Biochemist: The target is the bacterial ribonuclease E inhibitor RraB: MIDLPDDENGDVLRRMVARGDDLSRPRIVDFTQVFPTEAAARAFAAKAEADGLFAVVAMTETAENLPWDVVIEHAIAPSHAAVTALELQLAAMAESFGGRADGWGCESVIGDEPLQRPLR

The starting binder is a nanobody: EVQLVESGGGLVQPGGSLRLSCAASGRTSRVYVMGWFRQAPGQEREFVALITWAGGSTDYSDSAKGRFTISRDNAKNTVYLQMNSLKPEDTGVYFCAALGTSSSTRLYWGQGTQVTVSS

Backbone model:
Amino acid sequence: MIDLPDDENGDVLRRMVARGDDLSRPRIVDFTQVFPTEAAARAFAAKAEADGLFAVVAMTETAENLPWDVVIEHAIAPSHAAVTALELQLAAMAESFGGRADGWGCESVIGDEPLQRPLR
Amino acid sequence: EVQLVESGGGLVQPGGSLRLSCAASGRTSRVYVMGWFRQAPGQEREFVALITWAGGSTDYSDSAKGRFTISRDNAKNTVYLQMNSLKPEDTGVYFCAALGTSSSTRLYWGQGTQVTVSS
């Protein structure tokens, strides 16, 4: 039933399922891109928002040369195909502004528990 | 270090077909998705199609759906884009892209292959 592909994203999703997560339930999935300047981050965010995505720009301490985060907060059920497709497209877009992809994540959804982050 | 080499571009009349190839070499064991993007002069690079390596799931842009088919040959580390019913607006440089991991996610690009659709 849960035959996730044998790759990095499949491994993450298998661990979620092992903890009781219901991957069919939509939740906010965060895709993070990092940028060398505020201007690059805001230009990327503006392009993402023009494409209908929700973007949050912040300064972070996690990447010494790329201190500006843009998090794309997207409401989806996190299937392997959906996460991987958006990851590639956001990585390509980020590079056109001098940035790069920096991972994705989301809250766990177990049983009938209410989401901590309401869908948009 | 992943190297991507595109081939198969050319000049074709409207309504025609082309098949693009992208051969991956180097440390390809960590590649988990490959795809095609295209860029016309003065335009931003736009998504065309992708395919996941292990699962074989595909996704297409609205402009590619129904006309283009992405496929893979894992033994050859090669991805193909079959482009049918080509239109002048499909003209551009087609780039192969791949995501792979090591200590962090890394995006690799080929050098591109020109596709020109005109009478």
């Amino acid at each position: 039933m849960i035959d996730l592909p044998d790759d990095e994203n499949g491994d993450v999703l298998r661990r979620m399922v092992a903890r009781g997560d219901d991957l069919s339930r939509p939740r906010i999935v965060d895709f993070t891109q990092v940028f060398p300047t505020e201007a690059a981050a805001r230009a990327f965010a503006a392009k993402a928002e023009a494409d209908g995505l929700f973007a949050v720009v912040a300064m972070t301490e996690t990447a010494e040369n790329l201190p500006w985060d843009v998090v794309i907060e997207h409401a989806i059920a996190p299937s392997h195909a959906a996460v991987t497709a958006l990851e590639l497209q956001l990585a390509a877009m980020a590079e056109s502004f001098g940035g790069r992809a920096d991972g994705w994540g989301c809250e766990s959804v177990i049983g009938d528990e209410p989401l901590q982050r309401p869908l948009r | 270090e992943v190297q991507l080499v595109e081939s198969g571009g050319g000049l074709v009349q409207p309504g025609g077909s082309l098949r693009l190839s992208c051969a991956a070499s180097g440390r390809t064991s960590r590649v988990y998705v490959m795809g095609w993007f295209r860029q016309a002069p003065g335009q931003e690079r736009e998504f065309v199609a992708l395919i996941t390596w292990a699962g074989g799931s595909t996704d297409y842009s609205d402009s590619a759906k129904g006309r283009f088919t992405i496929s893979r040959d894992n033994a050859k580390n090669t991805v193909y884009l079959q482009m049918n019913s080509l239109k002048p607006e499909d003209t551009g440089v087609y780039f192969c892209a791949a995501l792979g991991t090591s200590s962090s996610t890394r995006l690799y690009w080929g050098q591109g292959t020109q596709v020109t659709v005109s009478s």

How does it sit on the target?

Structural biologist: The structures and binding effects here are all predictions, not experimental findings. Numbering runs sequentially along each chain, without an antibody scheme. The nanobody lies along the target helix spanning His80 to Glu95. Binder Val33, Phe37, Leu50 and Leu99 surround target Leu88, while binder Leu107 and Trp109 cover target Ala92. Binder Tyr32 and Trp109 hydrogen-bond to target Glu87 and Glu95, respectively. Each step is compared with the template, meaning the best design so far.

Biochemist: Is the A97F variant going to bind the target worse?

Structural biologist: Yes, far worse by prediction. Binder Ala97, at the base of CDR3, has no stable target contact, and with phenylalanine the nanobody cannot be placed reliably. The ring may crowd the binding face. The template stays.

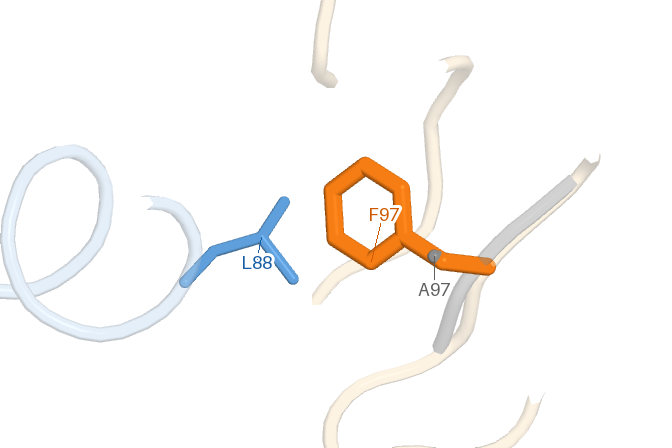
A97F overlaid on the template's pose near target Leu88, with the old side chain gray, the new one orange and the target blue. Each close-up shows one of several predicted models, with close polar atoms joined by dashes; some don't hold up in repeat predictions, and the text doesn't count them.

Biochemist: Does A54K/D59S/L107H lose or gain affinity relative to the template?

Structural biologist: It loses a great deal of predicted affinity. In the template, binder Ala54 rests on target Pro5, binder Asp59 grazes the helix, and binder Leu107 covers target Ala91, Ala92 and Glu95. The variant has no dependable binding arrangement. Polar histidine may suit that alanine patch poorly, but no substitution can be blamed individually.

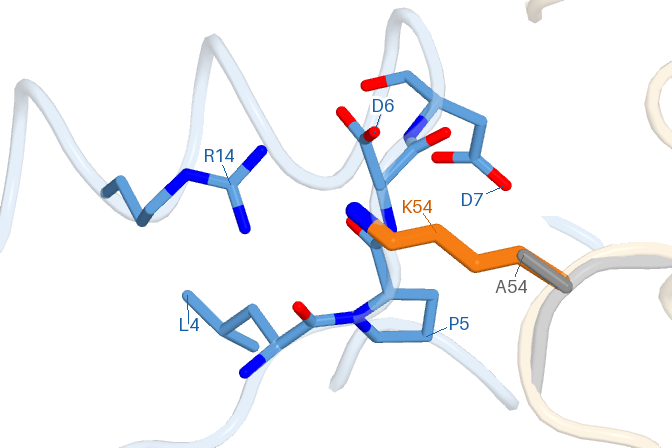
A54K superimposed on the template's pose, with target Leu4, Pro5, Asp6, Asp7 and Arg14.

Biochemist: What is the expected binding outcome of S57K?

Structural biologist: Probably diminished binding, so it is dropped. In CDR2, binder Ser57 only brushes target Ala81, whereas lysine packs against it, and binder Glu44 also meets target Lys47. These added contacts do not explain the loss.

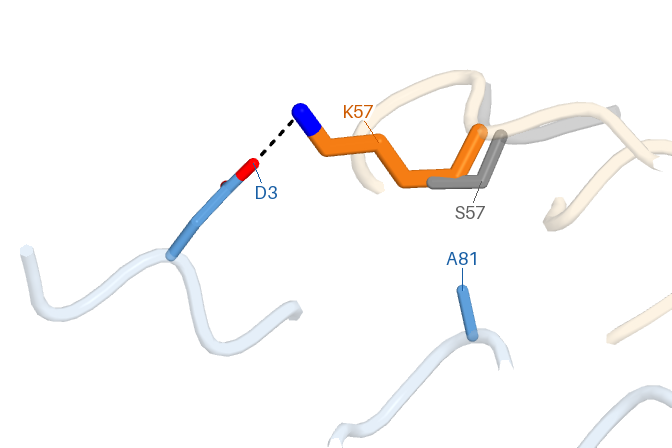
S57K with target Asp3 and Ala81.

Biochemist: Suppose A54G is introduced. What happens to binding?

Structural biologist: Little change is predicted, and the template stays. Without its methyl group, this CDR2 residue goes from packing against target Pro5 to skimming Pro5 and His80. That small nonpolar contact seems to contribute little.

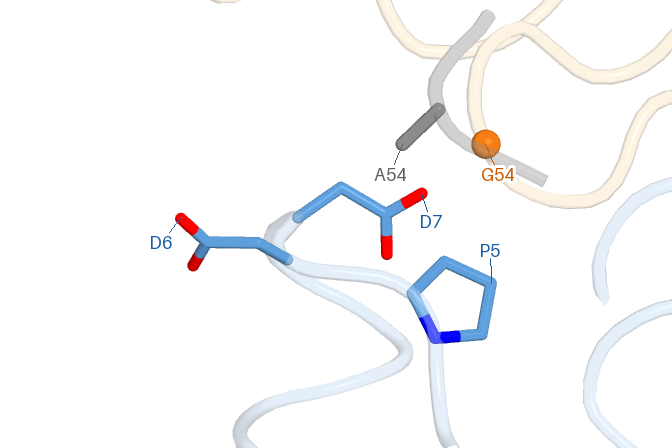
A54G beside target Pro5, Asp6 and Asp7.

Biochemist: If I am considering ordering G35L, does it bind better or worse than the template?

Structural biologist: Worse; computed binding drops sharply. Binder Gly35 in CDR1 lies just within reach of target Leu88, and leucine there leaves no convincing complex. The absence of a side chain probably makes room for the target's leucine.

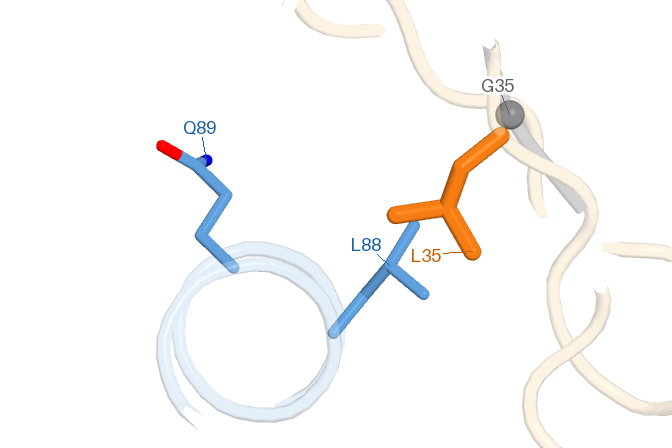
G35L laid over the template's pose, with target Leu88 and Gln89.

Biochemist: Is G55P going to bind worse?

Structural biologist: No, about equally in the prediction, and it is not adopted. Both residues at this CDR2 position lightly touch target Pro5. Binder Thr52 loses its packing against target His80, as does binder Ala54 against target Pro5, suggesting some tolerance at this edge.

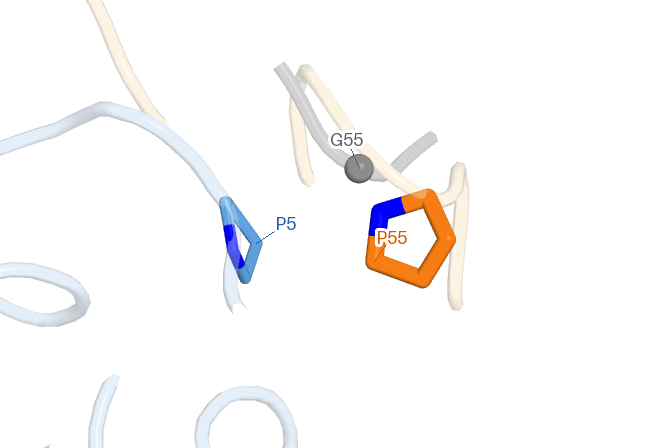
G55P next to target Pro5.

Biochemist: Does the L50I/L99Y/L107W step gain or lose affinity?

Structural biologist: It is predicted to lose heavily. The three binder leucines line the target helix: Leu50 against Ala85 and Leu88, Leu99 against Glu87 and Leu88, and Leu107 against Ala91, Ala92 and Glu95. Replacing them leaves the nanobody's placement uncertain. The replacements are largely hydrophobic, so shape and bulk are plausible problems, though their separate effects are unknown.

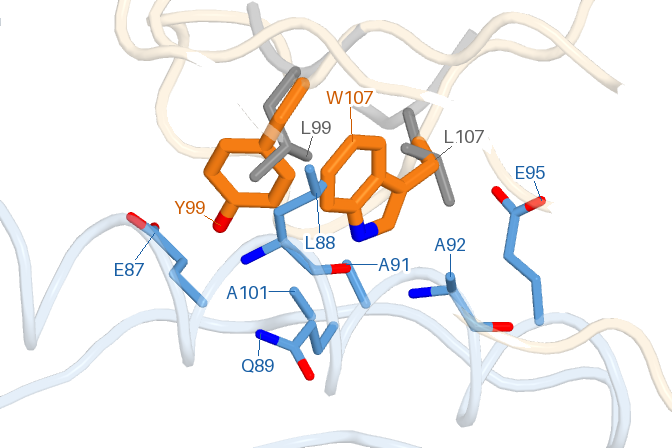
L99Y/L107W overlaid on the template's pose, with target residues including Glu87, Leu88, Ala91, Ala92 and Glu95.

Biochemist: What outcome is expected for G55D?

Structural biologist: Weaker predicted binding, so glycine stays. Binder Asp55 packs against target Pro5 more fully than glycine does, but it brings negative charge toward the target's acidic Asp6, Asp7 and Glu8 stretch. Since proline is tolerated here, charge seems a likelier cause than lost flexibility.

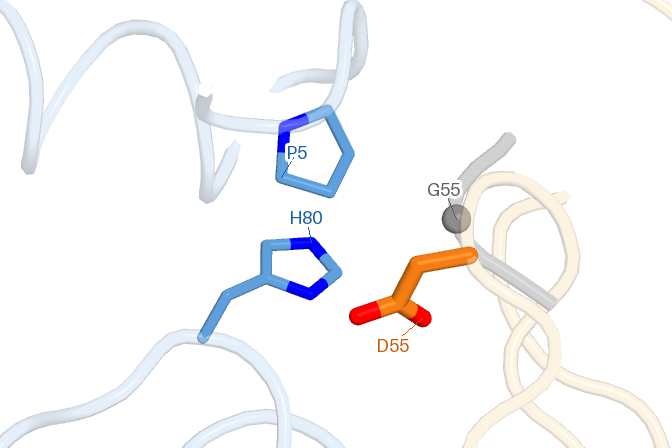
G55D with target Pro5 and His80.

Biochemist: Suppose the binder takes M34W/D59V/L99K. What happens?

Structural biologist: Binding is expected to weaken greatly. Binder position 34 only grazes target Leu88 with either residue, and binder Val59 settles against target Ala85. Binder Lys99 keeps the leucine's contact with target Glu87 but loses Leu88. Elsewhere, binder Tyr32 stops packing against target Glu87, and binder Arg106 approaches the likewise positive target Arg100. Binder Leu107 gains target Leu88, and binder Ser102 gains a backbone hydrogen bond to target Glu8, apparently without compensating. Poorer packing and repulsion may both matter, but this step cannot separate the substitutions.

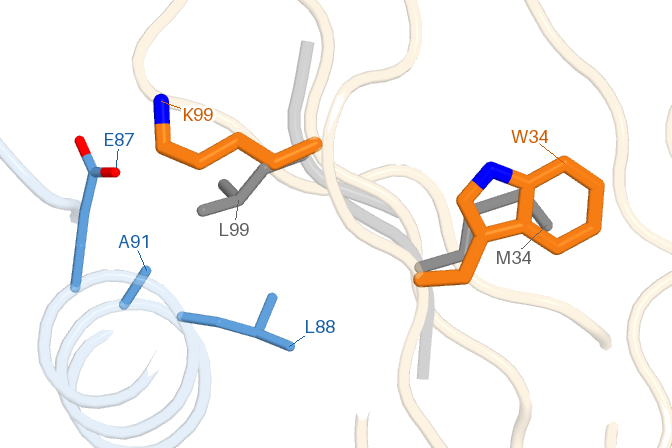
M34W/L99K with target Glu87, Leu88 and Ala91.

Biochemist: As a candidate to order, does L50P bind better or worse than the template?

Structural biologist: Worse; modelled binding drops. Binder Leu50 in CDR2 reaches target Ala85 and Leu88, while proline reaches only Ala85. Binder Asp59 gains packing against that alanine, but binder Ala54 and Leu107 lose theirs against target Pro5 and Ala91, respectively. Uncovering part of target Leu88 is a likely cost, and proline may also strain the backbone.

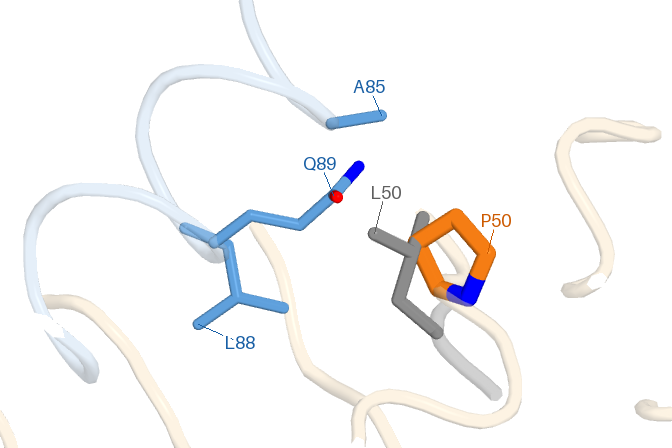
L50P facing target Ala85, Leu88 and Gln89.

Biochemist: Is the T105I variant going to bind worse?

Structural biologist: No, it is predicted to bind better, and it becomes the template. Binder Thr105 in CDR3 only skims target Glu87 and Ala101. Isoleucine packs against Ala101, on a target strand beside the helix. It keeps threonine's branching while trading the hydroxyl for hydrocarbon, which plausibly extends the nonpolar interface.

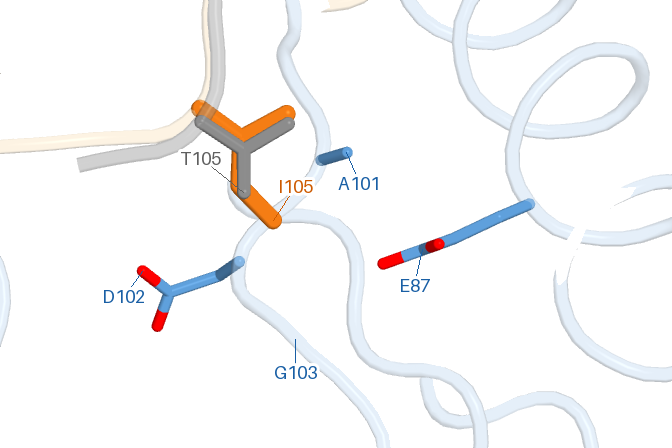
T105I with target Glu87, Ala101, Asp102 and Gly103.

Biochemist: Against that template, does G55T/D59K/S104N lose or gain affinity?

Structural biologist: It loses predicted affinity and is set aside. Binder Thr55 and Lys59 turn marginal contacts into packing against target Pro5 and Gln89, respectively, while binder Asn104 gives up serine's faint contact with target Arg100. Binder Leu50 gains target Gln89, and binder Thr52 loses target His80. These mixed changes point to no single cause.

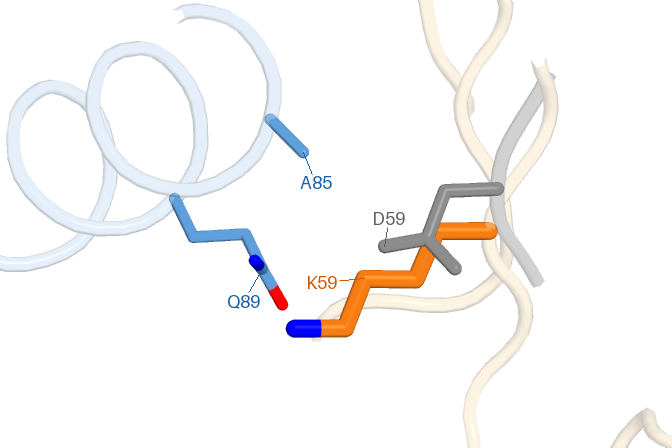
D59K beside target Ala85 and Gln89.

Biochemist: What should I expect from G56S?

Structural biologist: Diminished binding is expected. Binder Gly56 makes no lasting target contact, and serine merely brushes target Pro5, so the contacts explain little. This CDR2 turn may prefer backbone angles that glycine adopts more easily.

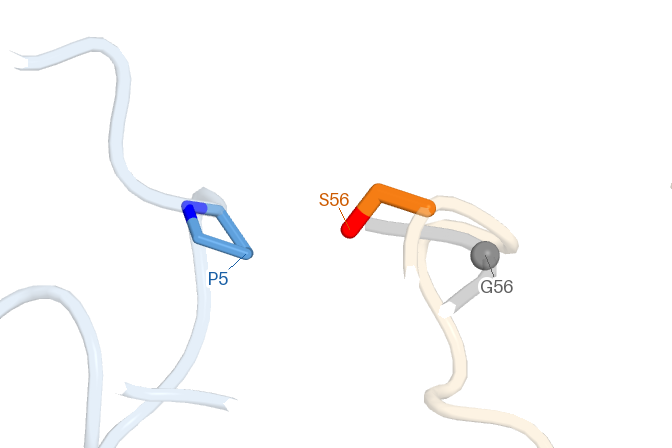
G56S near target Pro5.

Biochemist: Suppose L99K is introduced by itself. What happens to binding?

Structural biologist: It weakens severely in the prediction, so leucine stays. In the template, binder Leu99 in CDR3 lies against target Glu87, Leu88 and Ala91; with lysine, no reliable complex emerges. Burying a charge beside target Leu88 probably costs more than pairing with Glu87 could repay. This substitution could therefore account for much of the M34W/D59V/L99K loss.

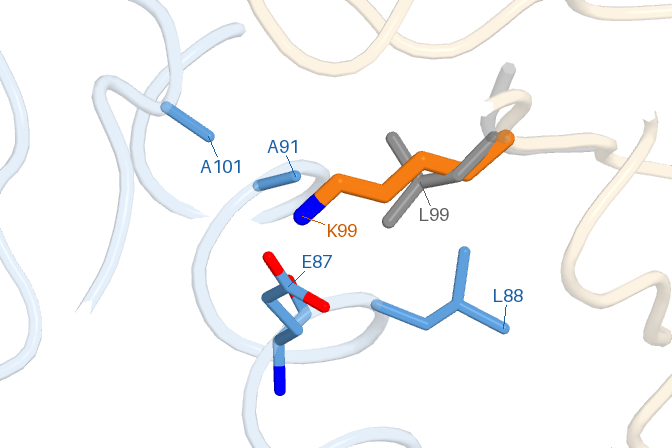
L99K superimposed on the template's pose, with target Glu87, Leu88, Ala91 and Ala101.

Biochemist: Before I order S57G/G100A/T101R, does it bind better or worse than the template?

Structural biologist: Better; predicted binding improves, and all three substitutions enter the template. Binder Thr101 in CDR3 has only a glancing contact with target Glu8 by this stage. Arginine packs against it, forms salt bridges with target Glu8 and Glu87, and hydrogen-bonds to target Asn9. Binder Gly57 loses serine's light touch on target Ala81, and binder position 100 has no steady contact either way. Binder Ile105 gains target Asp102, while binder Tyr32 loses target Asp7. A long positive side chain linking two acidic sites is an attractive explanation, but T101R is not isolated here.

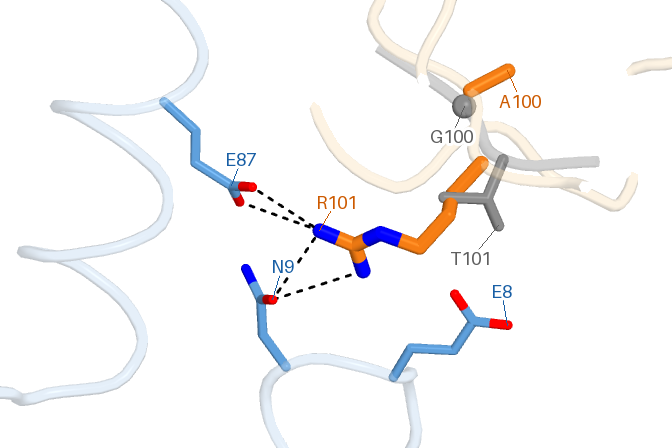
G100A/T101R with target Glu8, Asn9 and Glu87.

Biochemist: Is W53M going to bind the target worse?

Structural biologist: No, better by prediction, and it is kept. Neither tryptophan nor methionine at this CDR2 position makes a consistent target contact, so the contacts leave the gain unexplained. An indirect effect on the loop is possible.

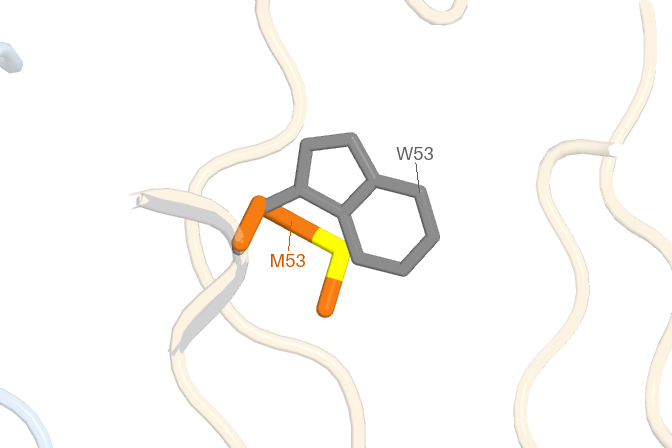
W53M, with no target residue near enough to be drawn.

Biochemist: Which design is best overall?

Structural biologist: The one carrying W53M/S57G/G100A/T101R/T105I, which has a confidently modelled interface and is predicted to bind far better than the start: EVQLVESGGGLVQPGGSLRLSCAASGRTSRVYVMGWFRQAPGQEREFVALITMAGGGTDYSDSAKGRFTISRDNAKNTVYLQMNSLKPEDTGVYFCAALARSSSIRLYWGQGTQVTVSS

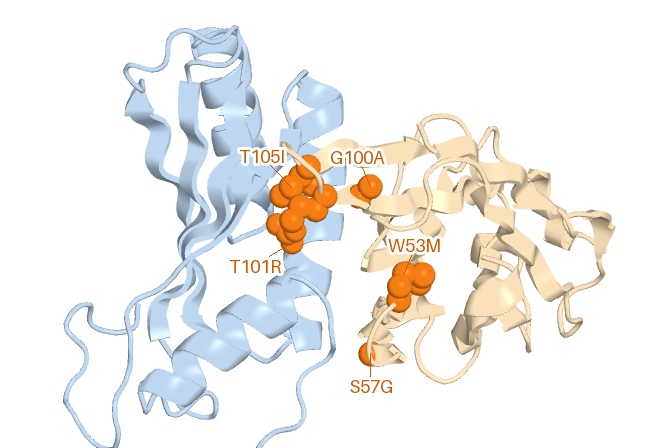
The whole final complex, with the target pale blue, the binder pale orange and side chains that differ from the start as orange spheres.

Biochemist: What does this target want from a binder?

Structural biologist: The predictions favor a closely fitted hydrophobic face around target Leu88 and Ala92, supplied by binder Val33, Phe37, Leu50, Leu99, Leu107 and Trp109, with small residues at binder positions 35 and 97. Around it, binder Tyr32, Asp59 and Trp109 hydrogen-bond to target Glu87, Gln89 and Glu95, respectively, and binder Glu44 pairs with target Lys47.

They also favor a nonpolar side chain at binder position 105, against target Ala101, and methionine over tryptophan at binder position 53. The best design meets target Glu8 with binder Arg30 and Arg101, the latter also reaching target Glu87, although its benefit is seen only alongside binder Gly57 and Ala100.

On the binder, the predictions argue against bulk at 35 or 97, lysine at 57 or 99, proline at 50, aspartate at 55, serine at 56, and reshaping the three interface leucines together. Extra contact along the CDR2 edge does not by itself improve predicted binding.